Antibody variants against parvalbumin alpha

The antibody covered a largely acidic surface of parvalbumin alpha, a small calcium-binding protein. The site consisted of two neighboring loops and the beginning of a helix, with lysines scattered among the carboxylates.

Target sequence: MSMTDLLSAEDIKKAIGAFTAADSFDHKKFFQMVGLKKKSADDVKKVFHILDKDKSGFIEEDELGSILKGFSSDARDLSAKETKTLMAAGDKDGDGKIGVEEFSTLVAES

Starting Fv: VH: QVQLVQSGAEVKKPGASVKVSCKAFGYTFTLYWIHWVRQAPGQGLEWVGWIDPGNTETRYAQKFQGRVTMTRDTSISTAYMELSRLRSDDTAVYYCARSKNVPGTAMKSWGQGTMVTVSS VL: DIQMTQSPSSVSASVGDRVTIACQASQYVDDILNWYQQRPGKAPQLLIYAADRLKSGVPSRFSGSGSGTDFTLTINSLQPEDFATYYCQQSYSERYTFGGGTKLEIK

Predicted complex (target, then binder):
Amino acid sequence: MSMTDLLSAEDIKKAIGAFTAADSFDHKKFFQMVGLKKKSADDVKKVFHILDKDKSGFIEEDELGSILKGFSSDARDLSAKETKTLMAAGDKDGDGKIGVEEFSTLVAES
Amino acid sequence: QVQLVQSGAEVKKPGASVKVSCKAFGYTFTLYWIHWVRQAPGQGLEWVGWIDPGNTETRYAQKFQGRVTMTRDTSISTAYMELSRLRSDDTAVYYCARSKNVPGTAMKSWGQGTMVTVSS
Amino acid sequence: DIQMTQSPSSVSASVGDRVTIACQASQYVDDILNWYQQRPGKAPQLLIYAADRLKSGVPSRFSGSGSGTDFTLTINSLQPEDFATYYCQQSYSERYTFGGGTKLEIK
């Protein structure tokens, strides 16, 4: 299952393109633009499993910095500042990890 | 800011035991595995095993089964590797390294290494 | 245990060159194959995990490919800091193993 089985390639391109400037990333706007906000809970979980490349069940901060590459391989990495901001938003229990439930919550609160 | 700091060099005689420590900084110690990897002078890397500091589960390479014991002290965020019945071919630098607490994940952060010399 | 065979064991190259290092597993390891760089006198550092995913902060001149038993690390446009020893490592089985290493030297 690939990301374009779940999300529009055109929406992905537009969402990636909106945040090309350094420190411009806004995850709430990104999830809305890419169409993830309107997906079922099951589809959101499928997106998480595509992003969880090492199949560990969670995403660490350094992997989170490459989140846009999970949507399009040509996308940029997030800056350290953007990555820390996103980790803080998603890691509600402070364990340094974003699991599938934390990811789902992050999308839902967008 | 993840950092693993290991104990100092050791010189041992054949038949002795050695215990190397690895103190963790900058993360929640019990939520990640600690691996031990050794490297004999001029040789490649050799995986010794891992410990889960959260529940003390371990896995050892077959070569070291029965001679290695991995432990930890969560109050000081420190992992230990003890190797017994030392032989001259146990002379190596011993590294600790951190991975996610899930099988198959890579060792992303490494300690500086501890030289253990076994000689008569 | 799964044996990992790297080739070549050493390679001489110049800054700006493209270098390819091969790694072969004795058994199927899916894509659960990692690459590490070790500079002289230093601890190893992760470069690539899951066969083709660069660790955050690793330059894009590094790339990995392969699945199953045959894997490749490629370095495009070598830089002075790339002269090091490179190791592949499988974490597919319950007991991890490294390749023998490939020493990359300046010509």

All the structures and outcomes described here were computed, with each variant judged at its predicted interface, and none was measured. Numbering runs sequentially along each chain, and antibody residues carry a VH or VL label. Each round was built on and compared with the incumbent, the best design up to that point.

1. VH T105V replaced a CDR-H3 threonine that rested against target Asp54. Predicted affinity was lower, and the starting design remained the incumbent. The variant could not be placed reliably, but since valine has nearly the shape of threonine, the missing hydroxyl may have mattered in this background.

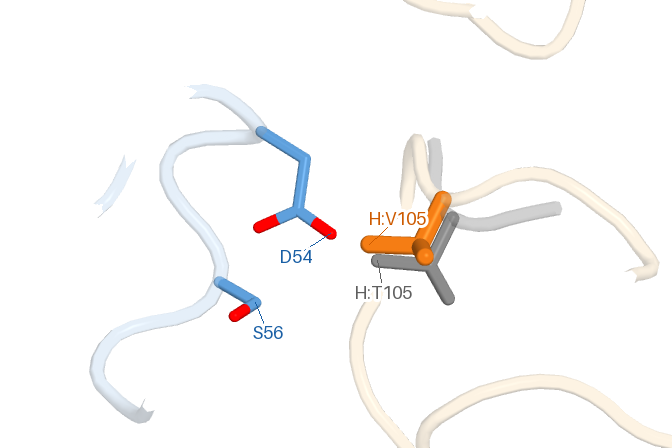
VH T105V beside target Asp54 and Ser56, with the old side chain in gray, the new one in orange and target residues in blue. In every panel, a dashed line is a polar contact in that particular model; the text counts only contacts that most of the models share.

2. VH K108Y changed the CDR-H3 lysine that formed salt bridges with target Glu60, Asp62 and Glu63. The calculation strongly disfavored it and gave no dependable binding geometry. A neutral ring was presumably a poor substitute for a positive charge among clustered carboxylates.

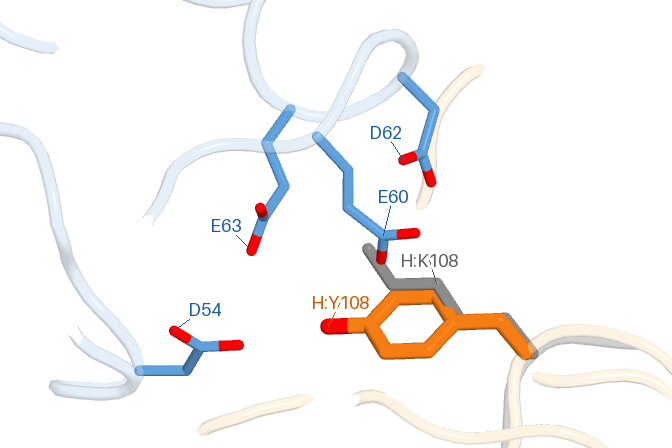
VH K108Y, laid onto the earlier design's pose, with target Glu60, Asp62 and Glu63.

3. In CDR-H1, VH Y32E replaced a tyrosine that hydrogen-bonded to target Glu60 and lay against both Glu60 and Lys97. It came out far behind in the prediction. Its placement was uncertain, but the mutation probably sacrificed ring packing while bringing a like charge toward Glu60.

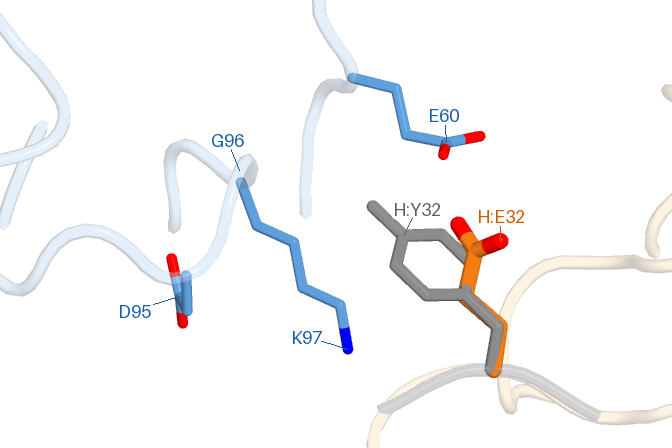
VH Y32E, superimposed on the earlier pose, with target Glu60 and Lys97.

4. This round combined VH V102H/K108N with VL Y49R. The valine had touched target Ser56, the lysine the acidic cluster, and the framework tyrosine target Asp54. The variant was less likely to bind, by the model, and its contacts were unresolved. Losing the lysine's charge was a plausible cause, though inseparable from the other changes.

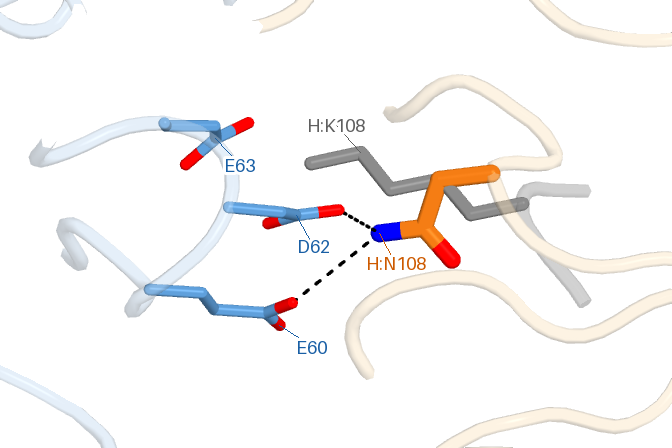
VH K108N with target Glu60, Asp62 and Glu63.

5. VH Y32H/K100E came with VL R53A. VH Lys100 had formed salt bridges with target Asp54 and Glu63 and hydrogen bonds with Ser56 and the Phe58 backbone. VH Tyr32 had engaged target Glu60, while VL Arg53 sat against target Lys53. Predicted affinity was much lower, and no trustworthy complex emerged. Reversing the charge in the oxygen-lined pocket around VH Lys100 seemed the likeliest of the possible causes.

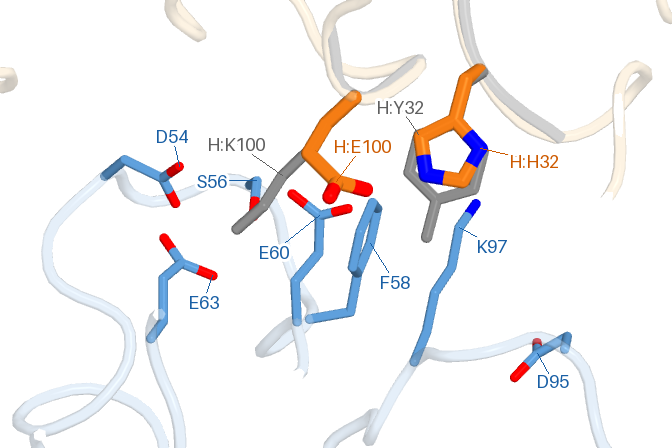
VH Y32H/K100E, laid onto the earlier pose, with target Asp54, Ser56, Glu60, Glu63 and Lys97.

6. VH Y32K and VL D30G/S56G altered the tyrosine beside target Glu60, an aspartate that grazed target Lys55, and a serine against target Asp62. The combination was predicted to bind more weakly. With no settled orientation to inspect, one could only suspect that the lysine failed to repay the packing given up.

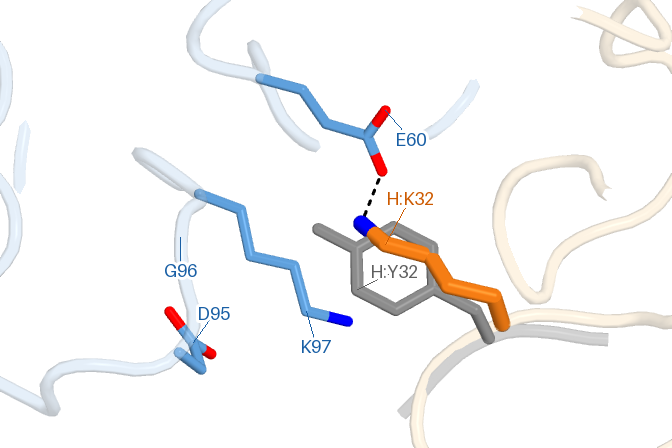
VH Y32K with target Glu60, Asp95, Gly96 and Lys97.

7. VH K100S/T105D and VL S56T changed the pocket lysine, the threonine on target Asp54 and the serine on target Asp62. The variant was heavily disfavored by the calculation, which left its position in doubt. Removing a positive charge and adding a negative one probably suited this acidic loop badly.

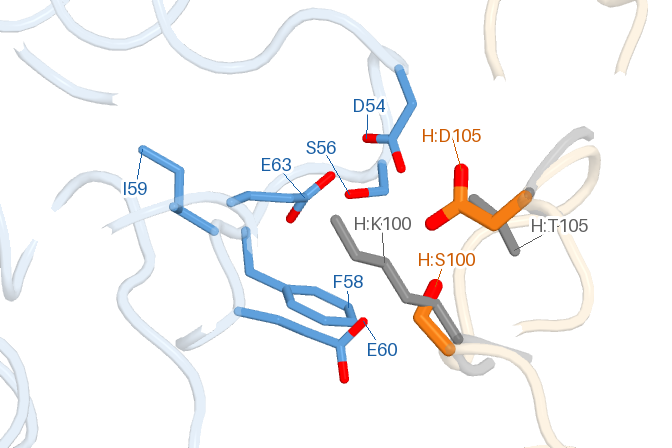
VH K100S/T105D, overlaid on the earlier pose, with target Asp54, Ser56, Phe58 and Glu63.

8. VL R53N replaced the CDR-L2 arginine that lay against target Lys53. Predicted affinity was higher, and this variant became the incumbent. The asparagine still packed against Lys53, so the gain likely came from relieving repulsion between positive charges while preserving the contact.

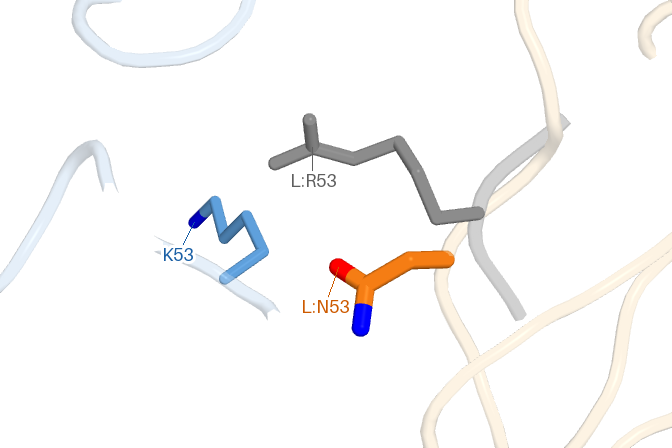
VL R53N beside target Lys53.

9. VH Y32R joined VL D31T/N53D. The tyrosine had contacted target Glu60 and Lys97, the aspartate had brushed target Lys55, and the asparagine had leaned on target Lys53. The variant came out behind in the prediction. VL Asp53 formed a salt bridge with Lys53, while VL Thr31 made no lasting contact. VH Arg32 paired with Glu60 and hydrogen-bonded to the target backbone at Asp95 and Gly96, but also approached Lys97. That repulsion, together with the loss of the ring, may have outweighed the new bonds.

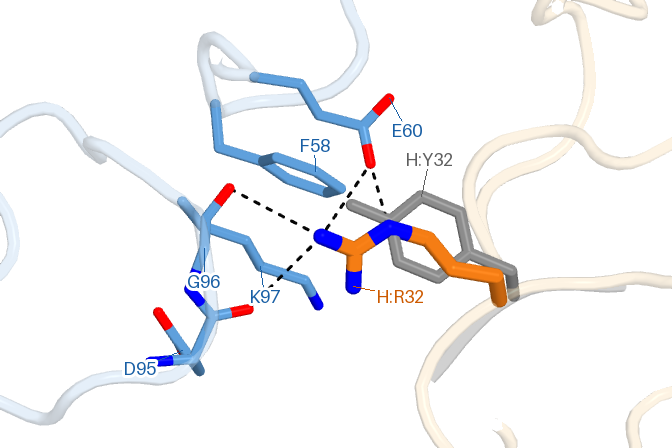
VH Y32R with target Glu60, Asp95, Gly96 and Lys97.

10. VH Y32L/K100P/V102A replaced the tyrosine at target Glu60, the pocket lysine and the valine on target Ser56. By the model, it was far less likely to bind, and no clear arrangement was found. Proline offers no charge to the pocket and may also have bent CDR-H3, although the other mutations could have contributed.

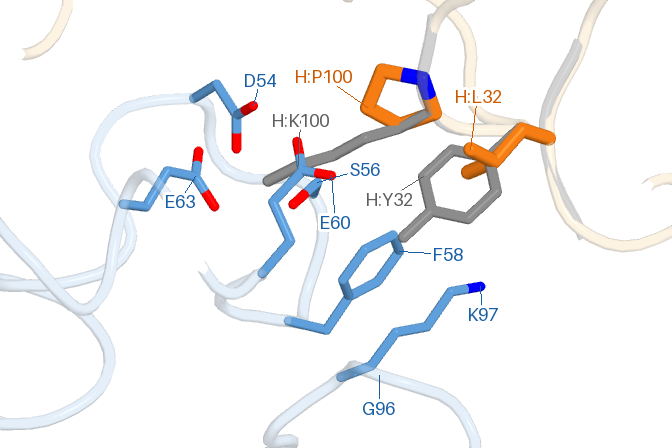
VH Y32L/K100P, laid onto the earlier pose, with target Asp54, Phe58, Glu60 and Lys97.

11. VH K100N/V102N/K108N put asparagine in place of both lysines that paired with target carboxylates, as well as the valine on target Ser56. Predicted affinity fell sharply. The contacts could not be read reliably, but short, neutral amides presumably lacked the reach and charge of the lysines.

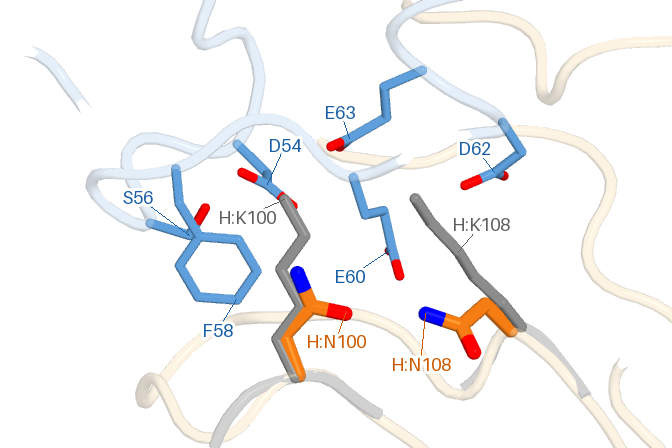
VH K100N/K108N, superimposed on the earlier pose, with target Asp54, Glu60, Asp62 and Glu63.

12. VH K100W/N101M/V102I changed consecutive residues: the pocket lysine, an asparagine in light contact with target Phe58 and Lys97, and the valine on target Ser56. The variant was predicted to bind much more weakly and had no well-defined position. A bulkier, hydrophobic stretch probably could not satisfy the polar groups lining the pocket.

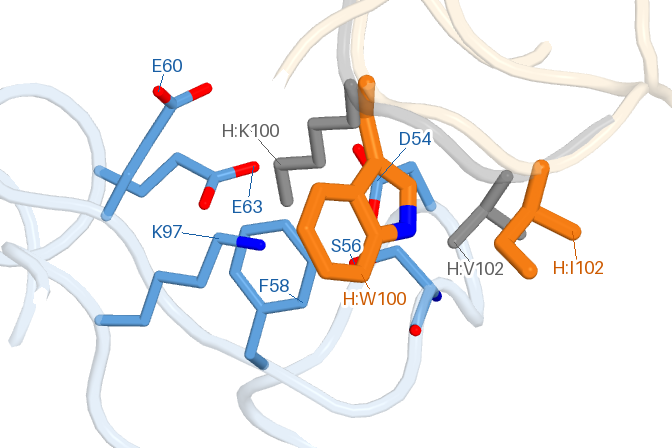
VH K100W/V102I, overlaid on the earlier pose, with target Asp54, Ser56, Phe58 and Glu63.

13. VH T28K/K108R came with VL I32R. Neither the threonine nor the isoleucine had touched the target consistently, whereas the lysine bridged to target Glu60, Asp62 and Glu63. The calculation favored the set, making it the incumbent. VH Lys28 lay against target Asp95 and hydrogen-bonded to the Gly94 backbone. VL Arg32 bonded to the backbone of target Asp54, and the VL Gly57 backbone to target Asp77. VH Arg108 held Glu60 and Asp62 but lost Glu63. The wider footprint may explain the gain, though no mutation was tested alone.

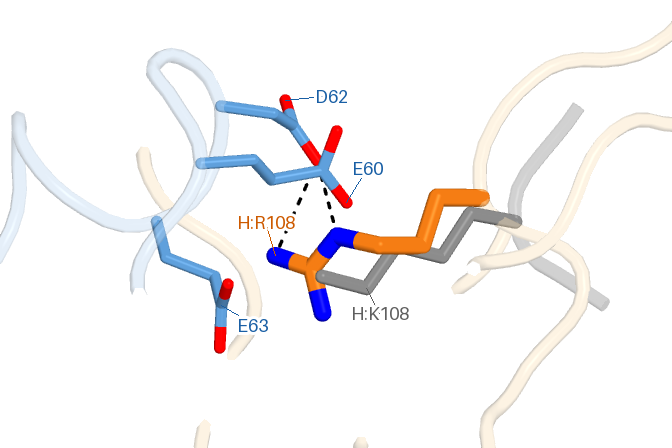
VH K108R with target Glu60, Asp62 and Glu63.

14. In VH W33N/N101G/G104P, only the original asparagine had a steady partner, through a hydrogen bond to target Lys97. The variant finished far behind in the prediction, without a credible binding mode. That contact hardly explained so large a drop; removing a tryptophan and changing backbone flexibility may have disturbed the loops.

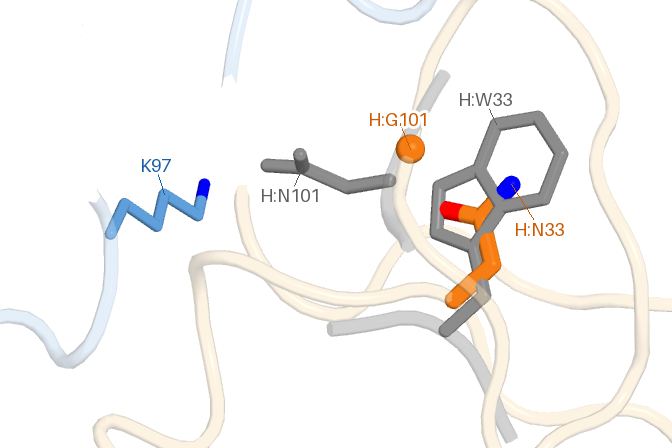
VH W33N/N101G with target Lys97.

15. VH L31A/T105V/R108K changed a leucine touching target Asp95, the threonine on target Asp54, and the arginine paired with target Glu60 and Asp62. It was predicted to bind more tightly and became the incumbent. VH Lys108 regained target Glu63, VH Val105 settled against target Ser56, and VH Ala31 kept a backbone hydrogen bond to target Lys97. Nearby, VH Tyr32 bonded to the target's Asp95 backbone and VH Val102 reached target Phe58. The bonds to target Gly94 and Asp77 disappeared, as did VH Lys100's packing against target Asp54. Since T105V alone had been disfavored, either its effect depended on context or its companions covered the cost.

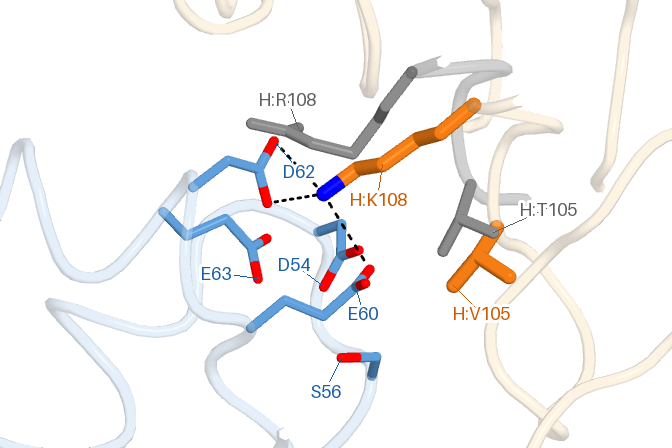
VH T105V/R108K with target Asp54, Ser56, Glu60, Asp62 and Glu63.

16. VH N101V/K108L and VL R32K replaced an asparagine that skimmed target Lys97, the lysine at the acidic cluster, and an arginine contacting target Lys55 and the Asp54 backbone. Predicted affinity was far lower, so the incumbent stayed. The geometry was uncertain, but loss of charge at VH 108 was again the leading suspect.

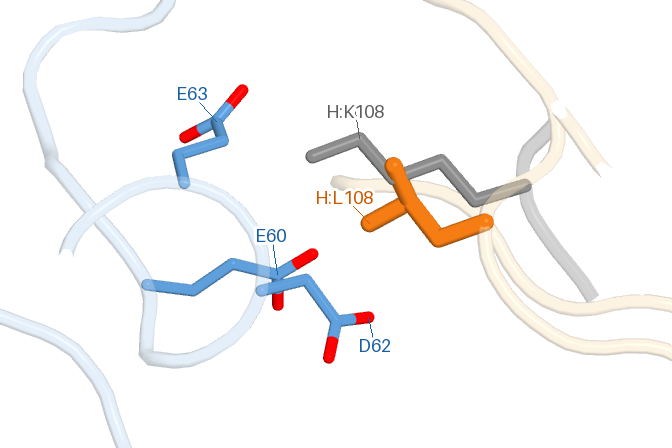
VH K108L with target Glu60, Asp62 and Glu63.

The best design came from round 15 and stood far ahead of the start in the prediction, with a confidently modelled interface. It carried VH T28K/L31A/T105V and VL I32R/R53N.

Final Fv: VH: QVQLVQSGAEVKKPGASVKVSCKAFGYKFTAYWIHWVRQAPGQGLEWVGWIDPGNTETRYAQKFQGRVTMTRDTSISTAYMELSRLRSDDTAVYYCARSKNVPGVAMKSWGQGTMVTVSS VL: DIQMTQSPSSVSASVGDRVTIACQASQYVDDRLNWYQQRPGKAPQLLIYAADNLKSGVPSRFSGSGSGTDFTLTINSLQPEDFATYYCQQSYSERYTFGGGTKLEIK

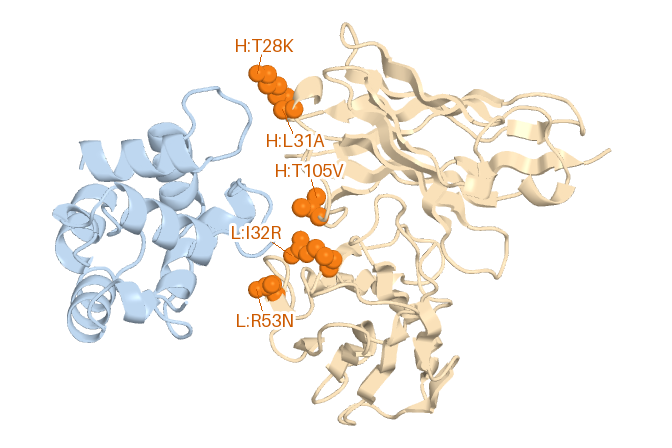
The final complex, with the target in pale blue, the antibody in pale orange and side chains that differ from the start as orange spheres.

The predictions favored positive charge aimed at the target's carboxylates: VH Lys100 in the pocket between Asp54 and Glu63, and VH Lys108 at Glu60, Asp62 and Glu63, where arginine also appeared acceptable. VH Arg98, never varied, paired with target Glu60 too. Around this core they favored tyrosine at VH 32 against target Lys97 and a neutral asparagine over arginine at VL 53. Valines at VH 102 and 105 and VL Tyr49 supplied packing, while long basic side chains at VH 28 and VL 32 reached the edges, although the support for these came from combined mutations.

Variants with neutral or acidic replacements for the central lysines, without the VH 32 tyrosine, or with new glycine or proline in CDR-H3 were consistently disfavored. Added positive charge needed careful placement, because the target's own lysines bordered the acidic patch.